Antibody Fv design against a DUF6140 family protein from Bacteroidales

Target sequence: MALFKVSVIRSYRGPSVVIEPGMSVQVSQFQLIDPVCFNGGQSVQDAFMRIYGIDLKKAGLLNVAYLRSERIG

Starting heavy and light chains, each numbered sequentially: VH: QVQLVQSGAEVRKPGASTKVSCKASGYGFEYATFHWVRQAPGQGLEWMGIIDFRFDTTTYAQKLQGRVTMTRDTSTSTVYMELSSLRSEDTAVYYCARNNVDPPYANDGFAYWGQGTLVTVSS VL: QSVLTQPSSVSGTPGQRVTISCSGSSSNIGAIGVNWYQQLPGTAPKLLIYGNSNRPSGVPDRFSGSKSGTSASLAISGLQSEDEADYYCAAVDISTASFVFGGGTKLTVL

This is the structural model for those sequences.
Amino acid sequence: MALFKVSVIRSYRGPSVVIEPGMSVQVSQFQLIDPVCFNGGQSVQDAFMRIYGIDLKKAGLLNVAYLRSERIG
Amino acid sequence: QVQLVQSGAEVRKPGASTKVSCKASGYGFEYATFHWVRQAPGQGLEWMGIIDFRFDTTTYAQKLQGRVTMTRDTSTSTVYMELSSLRSEDTAVYYCARNNVDPPYANDGFAYWGQGTLVTVSS
Amino acid sequence: QSVLTQPSSVSGTPGQRVTISCSGSSSNIGAIGVNWYQQLPGTAPKLLIYGNSNRPSGVPDRFSGSKSGTSASLAISGLQSEDEADYYCAAVDISTASFVFGGGTKLTVL
Repeated sequence: MALFKVSVIRSYRGPSVVIEPGMSVQVSQFQLIDPVCFNGGQSVQDAFMRIYGIDLKKAGLLNVAYLRSERIG
Repeated sequence: QVQLVQSGAEVRKPGASTKVSCKASGYGFEYATFHWVRQAPGQGLEWMGIIDFRFDTTTYAQKLQGRVTMTRDTSTSTVYMELSSLRSEDTAVYYCARNNVDPPYANDGFAYWGQGTLVTVSS
Repeated sequence: QSVLTQPSSVSGTPGQRVTISCSGSSSNIGAIGVNWYQQLPGTAPKLLIYGNSNRPSGVPDRFSGSKSGTSASLAISGLQSEDEADYYCAAVDISTASFVFGGGTKLTVL
């Protein structure tokens, strides 16, 4: 298991969703592939929903154009 | 448009090595994960390993550990798979593949595949 | 000896609905989304379904996937002759830190 910080790297302003750089979540995940891609990014989706109330999948934001992962532990 | 183009077919003797190249074009090379998958004649798909460009990590299938090396060259957008100590059962088509990282959804499905490289090991 | 178990073959007639099963365990299908690949004769595999039920652009909606517990299913409705191919399920297995494929299912269209 590894700890990842997944950060917003690009602003998005939609009718029901706003994200901005500075927003981030931490996810603990098996290290094989980027958390944004692993299992459809489910851990990242759940964390953003829990912390910010944002449904990244519904908004089309769960991808590397808007999110960047780094290993922190 | 993502494309993966592999090096040509090879014939090798037992005990030799082979190194197959996979040149990528299109968006997402530095963010994607690349896989090698092989398929022996008349058989199913066998995952060989993964190289992750972002985290600079590799993981190999356990049965191939010690015989396989996967590398990359960022200046040419190319990934490589080298298999050593070849045996006749290594005769297969070798594929490179990568995932999708683009909008709307990144995922771990192998969305893009190379054309395959036949490696024949014969004595 | 595949970690994911598929029937070796299935068959159907044009217009019918067929299903292809994929049986795994709690360390793969039970925890991780299933991907499906179609391989036409003499060609590289093609991603058909990702994350249990999502279709990539260009995949007809007559292909559908589902998952229940440690098993997954690919359904093909309105079967056509061009659907004759090998089909593989795939997932990450977290106990072995690897991607795993099922043994493959040959679909014959009669």

All structures and binding changes here are computed, not measured, and reflect how a structure prediction model rates each variant's interface.

1. The first variant combines heavy Y27R (CDR-H1), heavy Y105D and N107G (CDR-H3), and light I32V (CDR-L1). At the start, heavy Tyr105 rests against target Lys57 and light Ile32 against target Phe38 and Asn39, while heavy Tyr27 and Asn107 make only glancing contact. The result is a large predicted loss, so the starting sequence remains the working design. Heavy Arg27 and Asp105 find no steady partner, light Val32 reaches only target Phe38, and heavy Val101 loses its backbone hydrogen bond to target Val64. Smaller side chains and a looser CDR-H3 may both contribute.

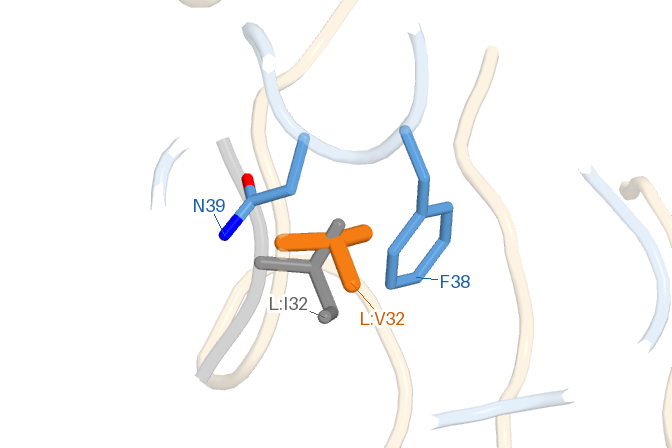
Light I32V beside target Phe38 and Asn39, with the old side chain gray, the new one orange and target residues blue. Throughout, dashed lines are the polar contacts of just the one model drawn; the discussion ignores those that don't recur across predictions.

2. Heavy R54K (CDR-H2) comes with light G33P (CDR-L1). Heavy Arg54 lies against target Arg68, despite their like charges, and hydrogen-bonds to the target Ser69 backbone; the light Gly33 backbone bonds to target Asn39. This variant underperforms badly in silico. Heavy Lys54 forms a salt bridge with target Asp34 and light Pro33 touches target Asn39, but both original hydrogen bonds disappear. Lysine lacks arginine's flat guanidinium group and proline lacks a backbone NH, either of which could matter.

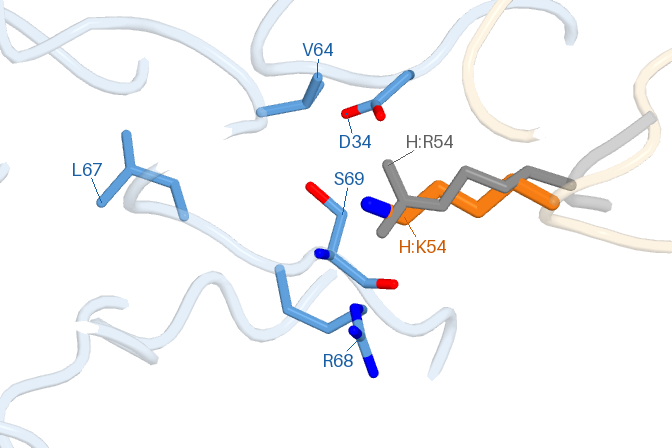
Heavy R54K with target Asp34, Arg68 and Ser69.

3. The light chain takes G33Y (CDR-L1) and A97P (CDR-L3). The glycine bonds to target Asn39 through its backbone, and the alanine grazes target Phe30 and Leu32. A predicted gain follows, and both changes enter the working design. Light Tyr33 keeps the backbone bond, lies against target Asn39 and Gly40, and hydrogen-bonds to target Gln42, while light Pro97 settles on target Phe30. A ring tipped with a hydroxyl plausibly suits this polar patch, though the two changes are not separated here.

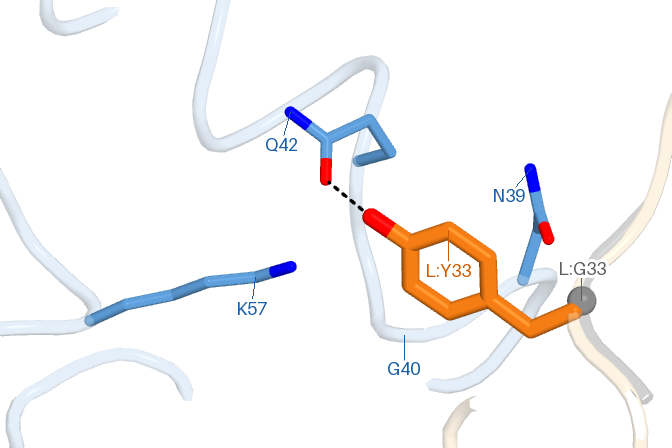
Light G33Y with target Asn39, Gly40, Gln42 and Lys57.

4. Heavy N107H (CDR-H3) replaces an asparagine that brushes target Cys37, and light P97A removes the proline on target Phe30. The prediction is essentially unchanged, and neither change is kept. The new residues make the same contacts as the old. Proline therefore looks dispensable, which points to light Tyr33 as the likelier source of the previous gain.

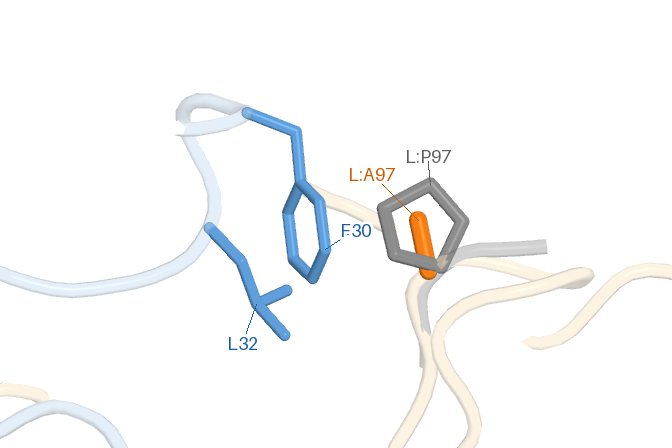
Light P97A with target Phe30 and Leu32.

5. Heavy I50L and F55S both fall in CDR-H2. The isoleucine contacts target Leu32 and Ile33, and the phenylalanine spreads across target Phe4, Gln31, Asp34, Ser69 and Glu70. The predicted loss is large. The variant cannot be placed on the target reliably, so its contacts are unknown. Serine probably cannot cover the surface that the ring did, although leucine's different branching may also hurt.

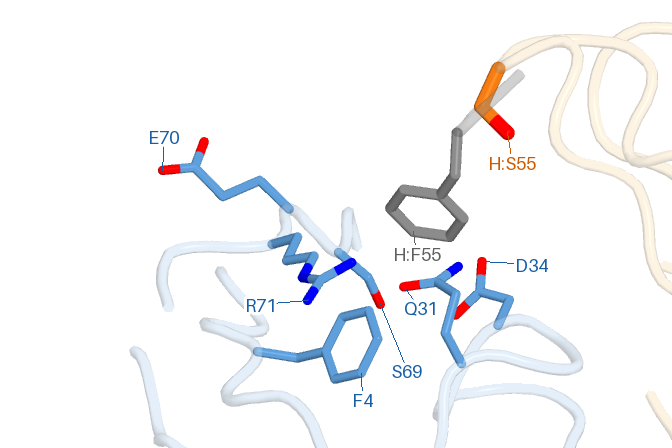
Heavy F55S, laid onto the earlier design's pose, with target Phe4, Gln31, Asp34, Ser69 and Glu70.

6. Heavy N107P and D108Y alter neighbors in CDR-H3. The asparagine skims target Cys37, while the aspartate pairs backbone to backbone with that cysteine and also bonds to the target Asn39 backbone. In silico, the variant underperforms by a wide margin. Heavy Pro107 gains contact with target Val36, Cys37 and Gly40, but heavy Tyr108 keeps neither of the aspartate's bonds, and heavy Val101 loses its bond to target Val64. The new contacts apparently cannot replace the loop's original hydrogen bonding.

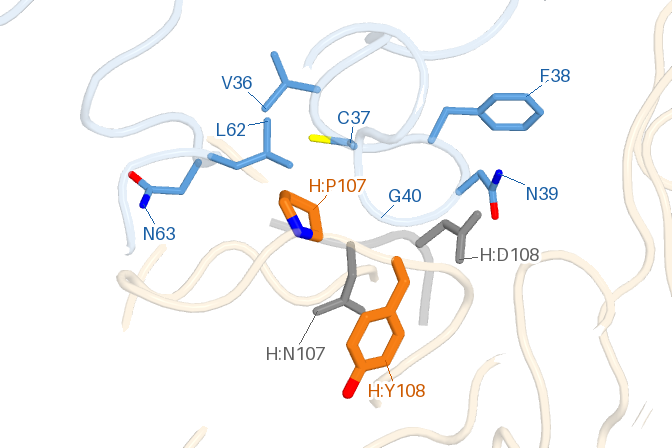
Heavy N107P and D108Y along target Val36 through Gly40.

7. Next come heavy I50Y, at the isoleucine on target Leu32 and Ile33, and heavy P104L (CDR-H3), at a proline whose backbone bonds to target Asn63. They bring a large predicted loss. Heavy Tyr50 keeps both partners and adds a bond to the target Leu32 backbone, but heavy Thr59 leaves that leucine and heavy Leu104 has no lasting contact. The tyrosine may crowd its neighbors, or CDR-H3 may need proline's rigidity.

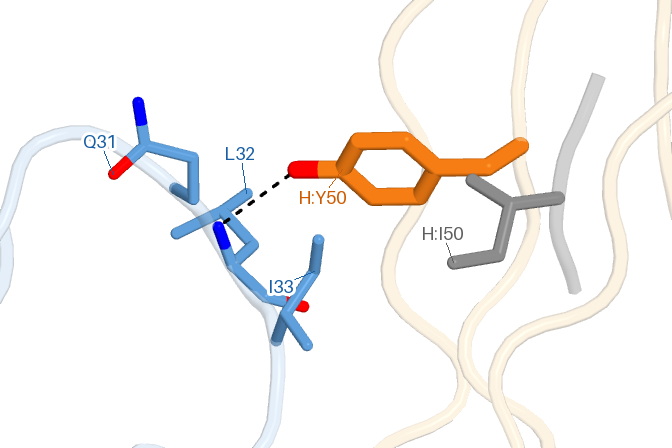
Heavy I50Y with target Gln31, Leu32 and Ile33.

8. Heavy T33S (CDR-H1) trims a threonine resting on target Ile33, and heavy N107H again replaces the asparagine near target Cys37. The pair outperforms the working design in silico and is carried forward. Both new residues keep the old partners, so the contacts do not explain the gain. Since the histidine brought no evident benefit in variant 4, the serine is the likelier contributor, but it is not tested alone.

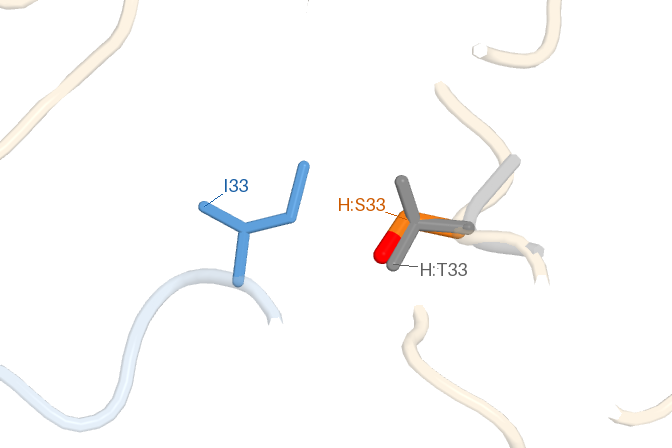
Heavy T33S beside target Ile33.

9. In CDR-H3, heavy D102K and P104Y replace residues that now only skirt the target around Asn63. A steep predicted loss results. Heavy Tyr104 hydrogen-bonds to target Arg10 and meets target Ala65 and Tyr66, while heavy Lys102 grazes target Val64. Meanwhile heavy Arg54 comes off target Arg68, and heavy Phe55 off target Gln31 and Pro35. The added bulk or reversed charge may disturb the fit of CDR-H2.

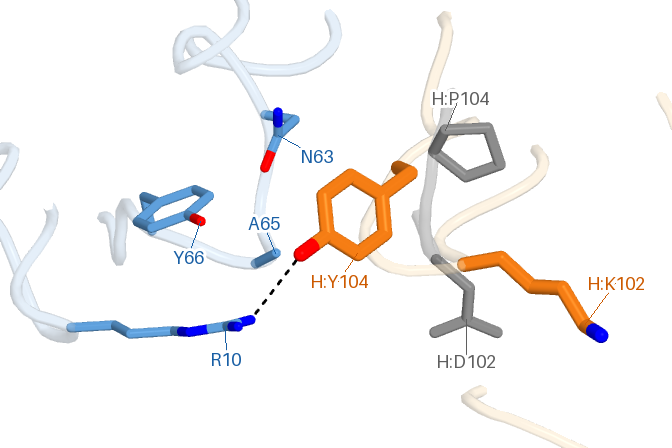
Heavy P104Y and D102K with target Arg10, Asn63, Ala65 and Tyr66, the old binder laid onto the new pose.

10. This variant carries heavy T59N (CDR-H2) and P104R with light I32H and Y33M. Heavy Thr59 touches target Leu32, heavy Pro104 is peripheral, and the two light residues cover target Phe38 through Gly40, with the tyrosine also bonding to target Gln42 and Lys57. It underperforms in silico. Heavy Asn59 and light His32 preserve their contacts and heavy Arg104 stays peripheral, but light Met33 holds only target Asn39. Methionine cannot supply the hydroxyl's hydrogen bonds, which is one plausible cause.

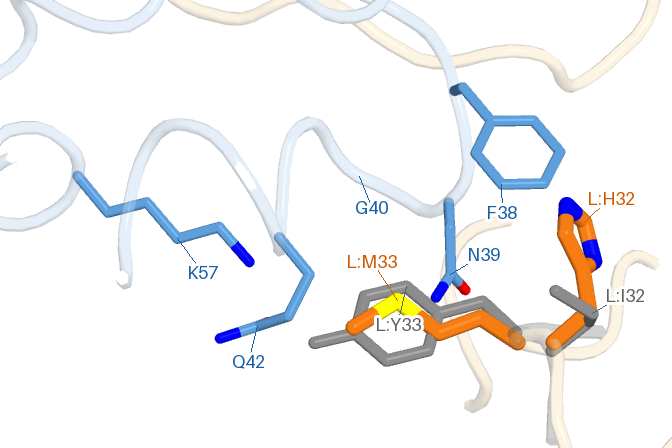
Light Y33M and I32H with target Phe38, Asn39, Gly40, Gln42 and Lys57.

11. Heavy D102Q and D108E join light Y33R and F99D (CDR-L3). Beforehand, heavy Asp102 brushes target Asn63, heavy Asp108 and light Tyr33 hold the target loop around Asn39, and light Phe99 leans on target Leu32. The predicted loss is severe. The antibody shifts position, leaving heavy Glu108 without the aspartate's bonds, light Arg33 against the like-charged target Arg68, and light Asp99 in a salt bridge with target Arg10. Removing several anchors at once probably undoes the original fit.

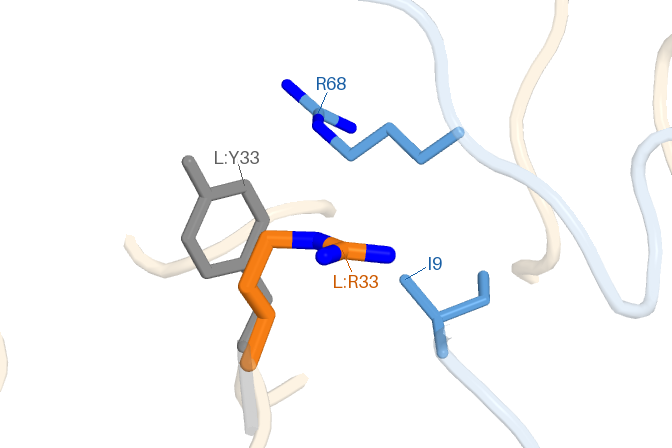
Light Y33R with target Ile9 and Arg68, the old binder laid onto the new pose.

12. Heavy D102E lengthens the acid near target Asn63, and light P97A again replaces the proline on target Phe30. There is no clear predicted gain or loss, so the working design stands. Both positions keep their contacts, and light Val92 picks up target Phe30. These sites seem to tolerate modest substitutions.

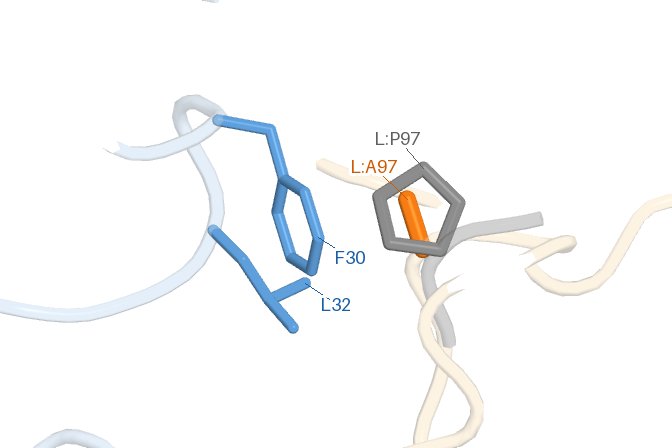
Light P97A next to target Phe30 and Leu32.

13. Heavy F55L exchanges the ring that spans target Phe4, Ser69, Glu70 and nearby residues, while heavy P104K replaces the proline bordering target Asn63. The variant strongly underperforms in silico. Heavy Leu55 reaches target Phe4, Ile33 and Asp34 but misses Ser69 and Glu70. Heavy Lys104 has no stable partner, and heavy Val101 releases target Val64. Hydrophobicity alone may not substitute for a flat ring, though losing the proline could equally be responsible.

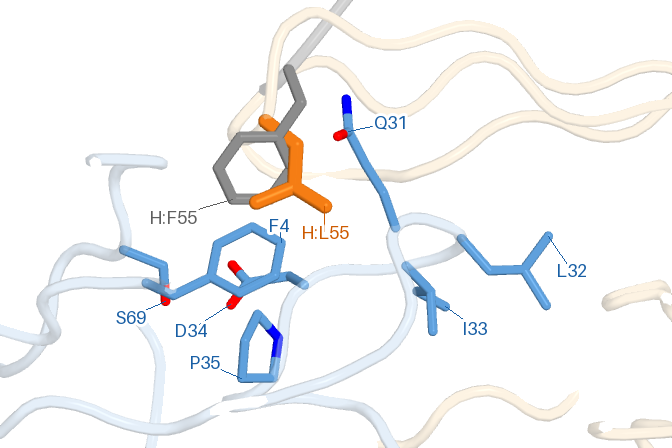
Heavy F55L with target Phe4, Ile33, Asp34 and Ser69.

14. Heavy D52I (CDR-H2) is paired with light F99L. The aspartate sits at the edge of target Ile33 and Asp34, and the phenylalanine contacts target Leu32. The outcome is a large predicted loss. Heavy Ile52 now presses on target Leu32 and Ile33, but heavy Ser33 and Ile50 lose that isoleucine, and light Leu99 falls out of contact. The added hydrophobic group seems to displace existing packing, while leucine may be too short to replace the ring.

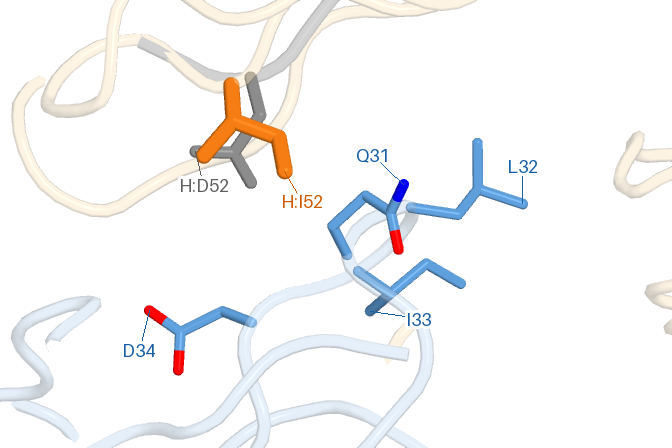
Heavy D52I along target Gln31 through Asp34.

15. Heavy F53I (CDR-H2) and D102E accompany light I32Q and P97A. Heavy Phe53 has no consistent target contact, heavy Asp102 grazes target Asn63, light Ile32 meets target Phe38 and Asn39, and light Pro97 meets target Phe30. Together they give a predicted gain, and all four join the working design. Light Gln32 keeps only target Asn39, and the other three behave as before. Heavy Asn99 gains target Ile33, while heavy Phe55 covers less of the target. The contacts offer no clear explanation. Variant 12 found heavy D102E with light P97A neutral, so heavy F53I or light I32Q is the likelier cause.

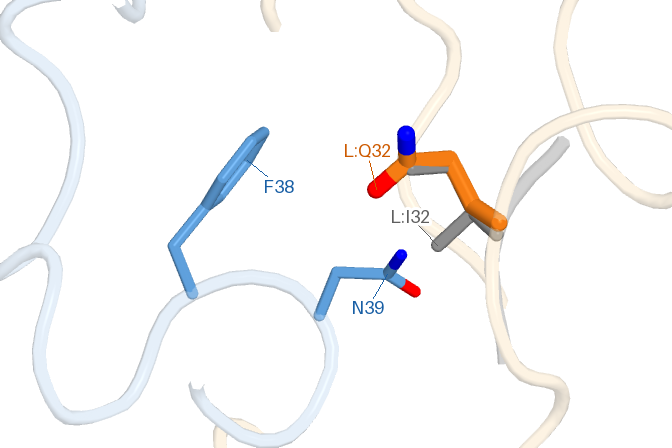
Light I32Q with target Phe38 and Asn39.

16. Heavy S33N enlarges the serine on target Ile33, and light V92A (CDR-L3) shrinks the valine on target Leu32 and Phe38. This combination underperforms in silico. Heavy Asn33 makes only faint contact, and light Ala92 loses target Leu32, as do heavy Ile50 and Thr59. A looser enclosure around that leucine is a likely reason.

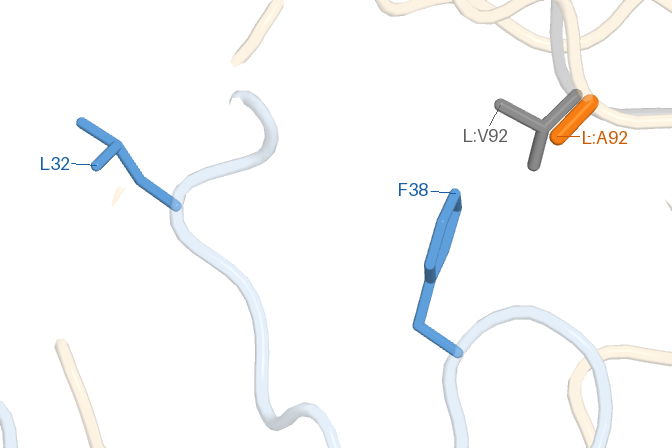
Light V92A with target Leu32 and Phe38.

17. Heavy R54Q removes the positive charge that lies by target Arg68 and bonds to the target Ser69 backbone; light A97D replaces the alanine on target Phe30. A predicted loss follows. Heavy Gln54 bonds to target Asp34 instead, and light Asp97 stays on target Phe30. As in variant 2, arginine's contacts may be worth more than the repulsion costs, though an acid against a nonpolar ring could also be unfavorable.

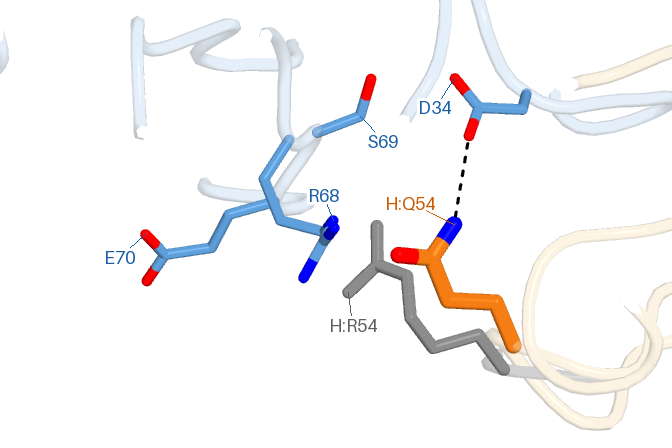
Heavy R54Q with target Asp34, Arg68, Ser69 and Glu70.

18. Heavy S33Y and T57V (CDR-H2) replace residues touching target Ile33 and Gln31, respectively. The variant underperforms sharply in silico. Heavy Tyr33 reaches target Ile33 and Cys37, and heavy Val57 moves to target Leu32. However, heavy Tyr31 and Arg54 both lose their packing against target Arg68, and the arginine's bond to target Ser69 breaks. The bulky tyrosine may wedge the heavy chain away from that strand.

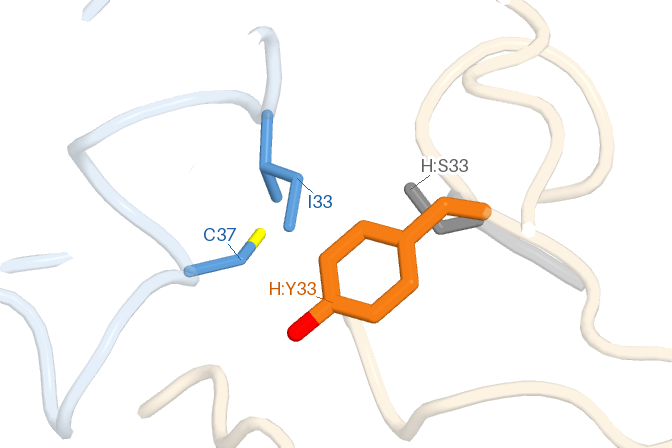
Heavy S33Y with target Ile33 and Cys37.

The best design overall is variant 15, a large predicted gain over the start, with a confidently modelled interface. It carries heavy T33S, F53I, D102E and N107H and light I32Q and G33Y, with light position 97 back at alanine.

Final sequences: VH: QVQLVQSGAEVRKPGASTKVSCKASGYGFEYASFHWVRQAPGQGLEWMGIIDIRFDTTTYAQKLQGRVTMTRDTSTSTVYMELSSLRSEDTAVYYCARNNVEPPYAHDGFAYWGQGTLVTVSS VL: QSVLTQPSSVSGTPGQRVTISCSGSSSNIGAQYVNWYQQLPGTAPKLLIYGNSNRPSGVPDRFSGSKSGTSASLAISGLQSEDEADYYCAAVDISTASFVFGGGTKLTVL

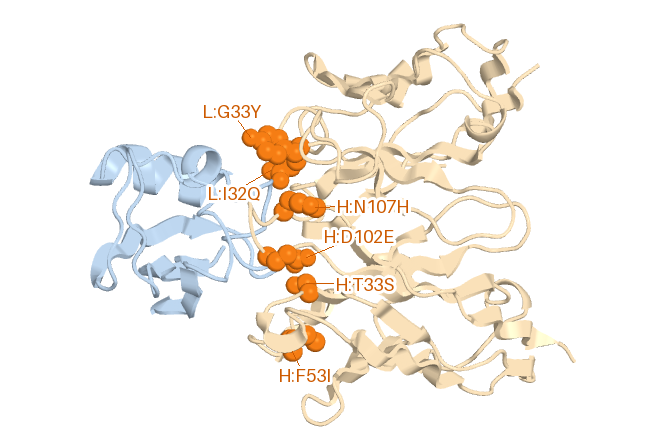
The whole final complex, with the target pale blue, the binder pale orange and side chains that differ from the start as orange spheres.

The predictions favor a close, largely nonpolar fit around target Leu32 and Ile33, supplied by heavy Ile50 and Thr59 and light Val92 and Phe99, with a small residue at heavy 33. Along the target strand from Arg68 to Glu70, they favor arginine at heavy 54 and an aromatic ring at heavy 55, supported by heavy Tyr31.

CDR-H3 appears to depend on its shape. Heavy Val101, Pro104, Ala106 and Asp108 use their backbones to hydrogen-bond to target Val64, Asn63, Leu62 and Cys37, respectively. At light 33, the preferred residue is tyrosine, which keeps the backbone bond to target Asn39 and extends to target Gln42. There is some latitude at light 97 (alanine or proline), heavy 102 (either acid) and heavy 107 (asparagine or histidine).

The predictions disfavor replacing heavy Arg54, Phe55, Pro104 or Asp108, adding bulk at heavy 33 or 50, and shrinking light Val92 or Phe99. Each of these preferences is inferred from changes made in combination. Across them, a new salt bridge or extra packing seldom makes up, in silico, for disturbing the established hydrogen bonds and nonpolar fit.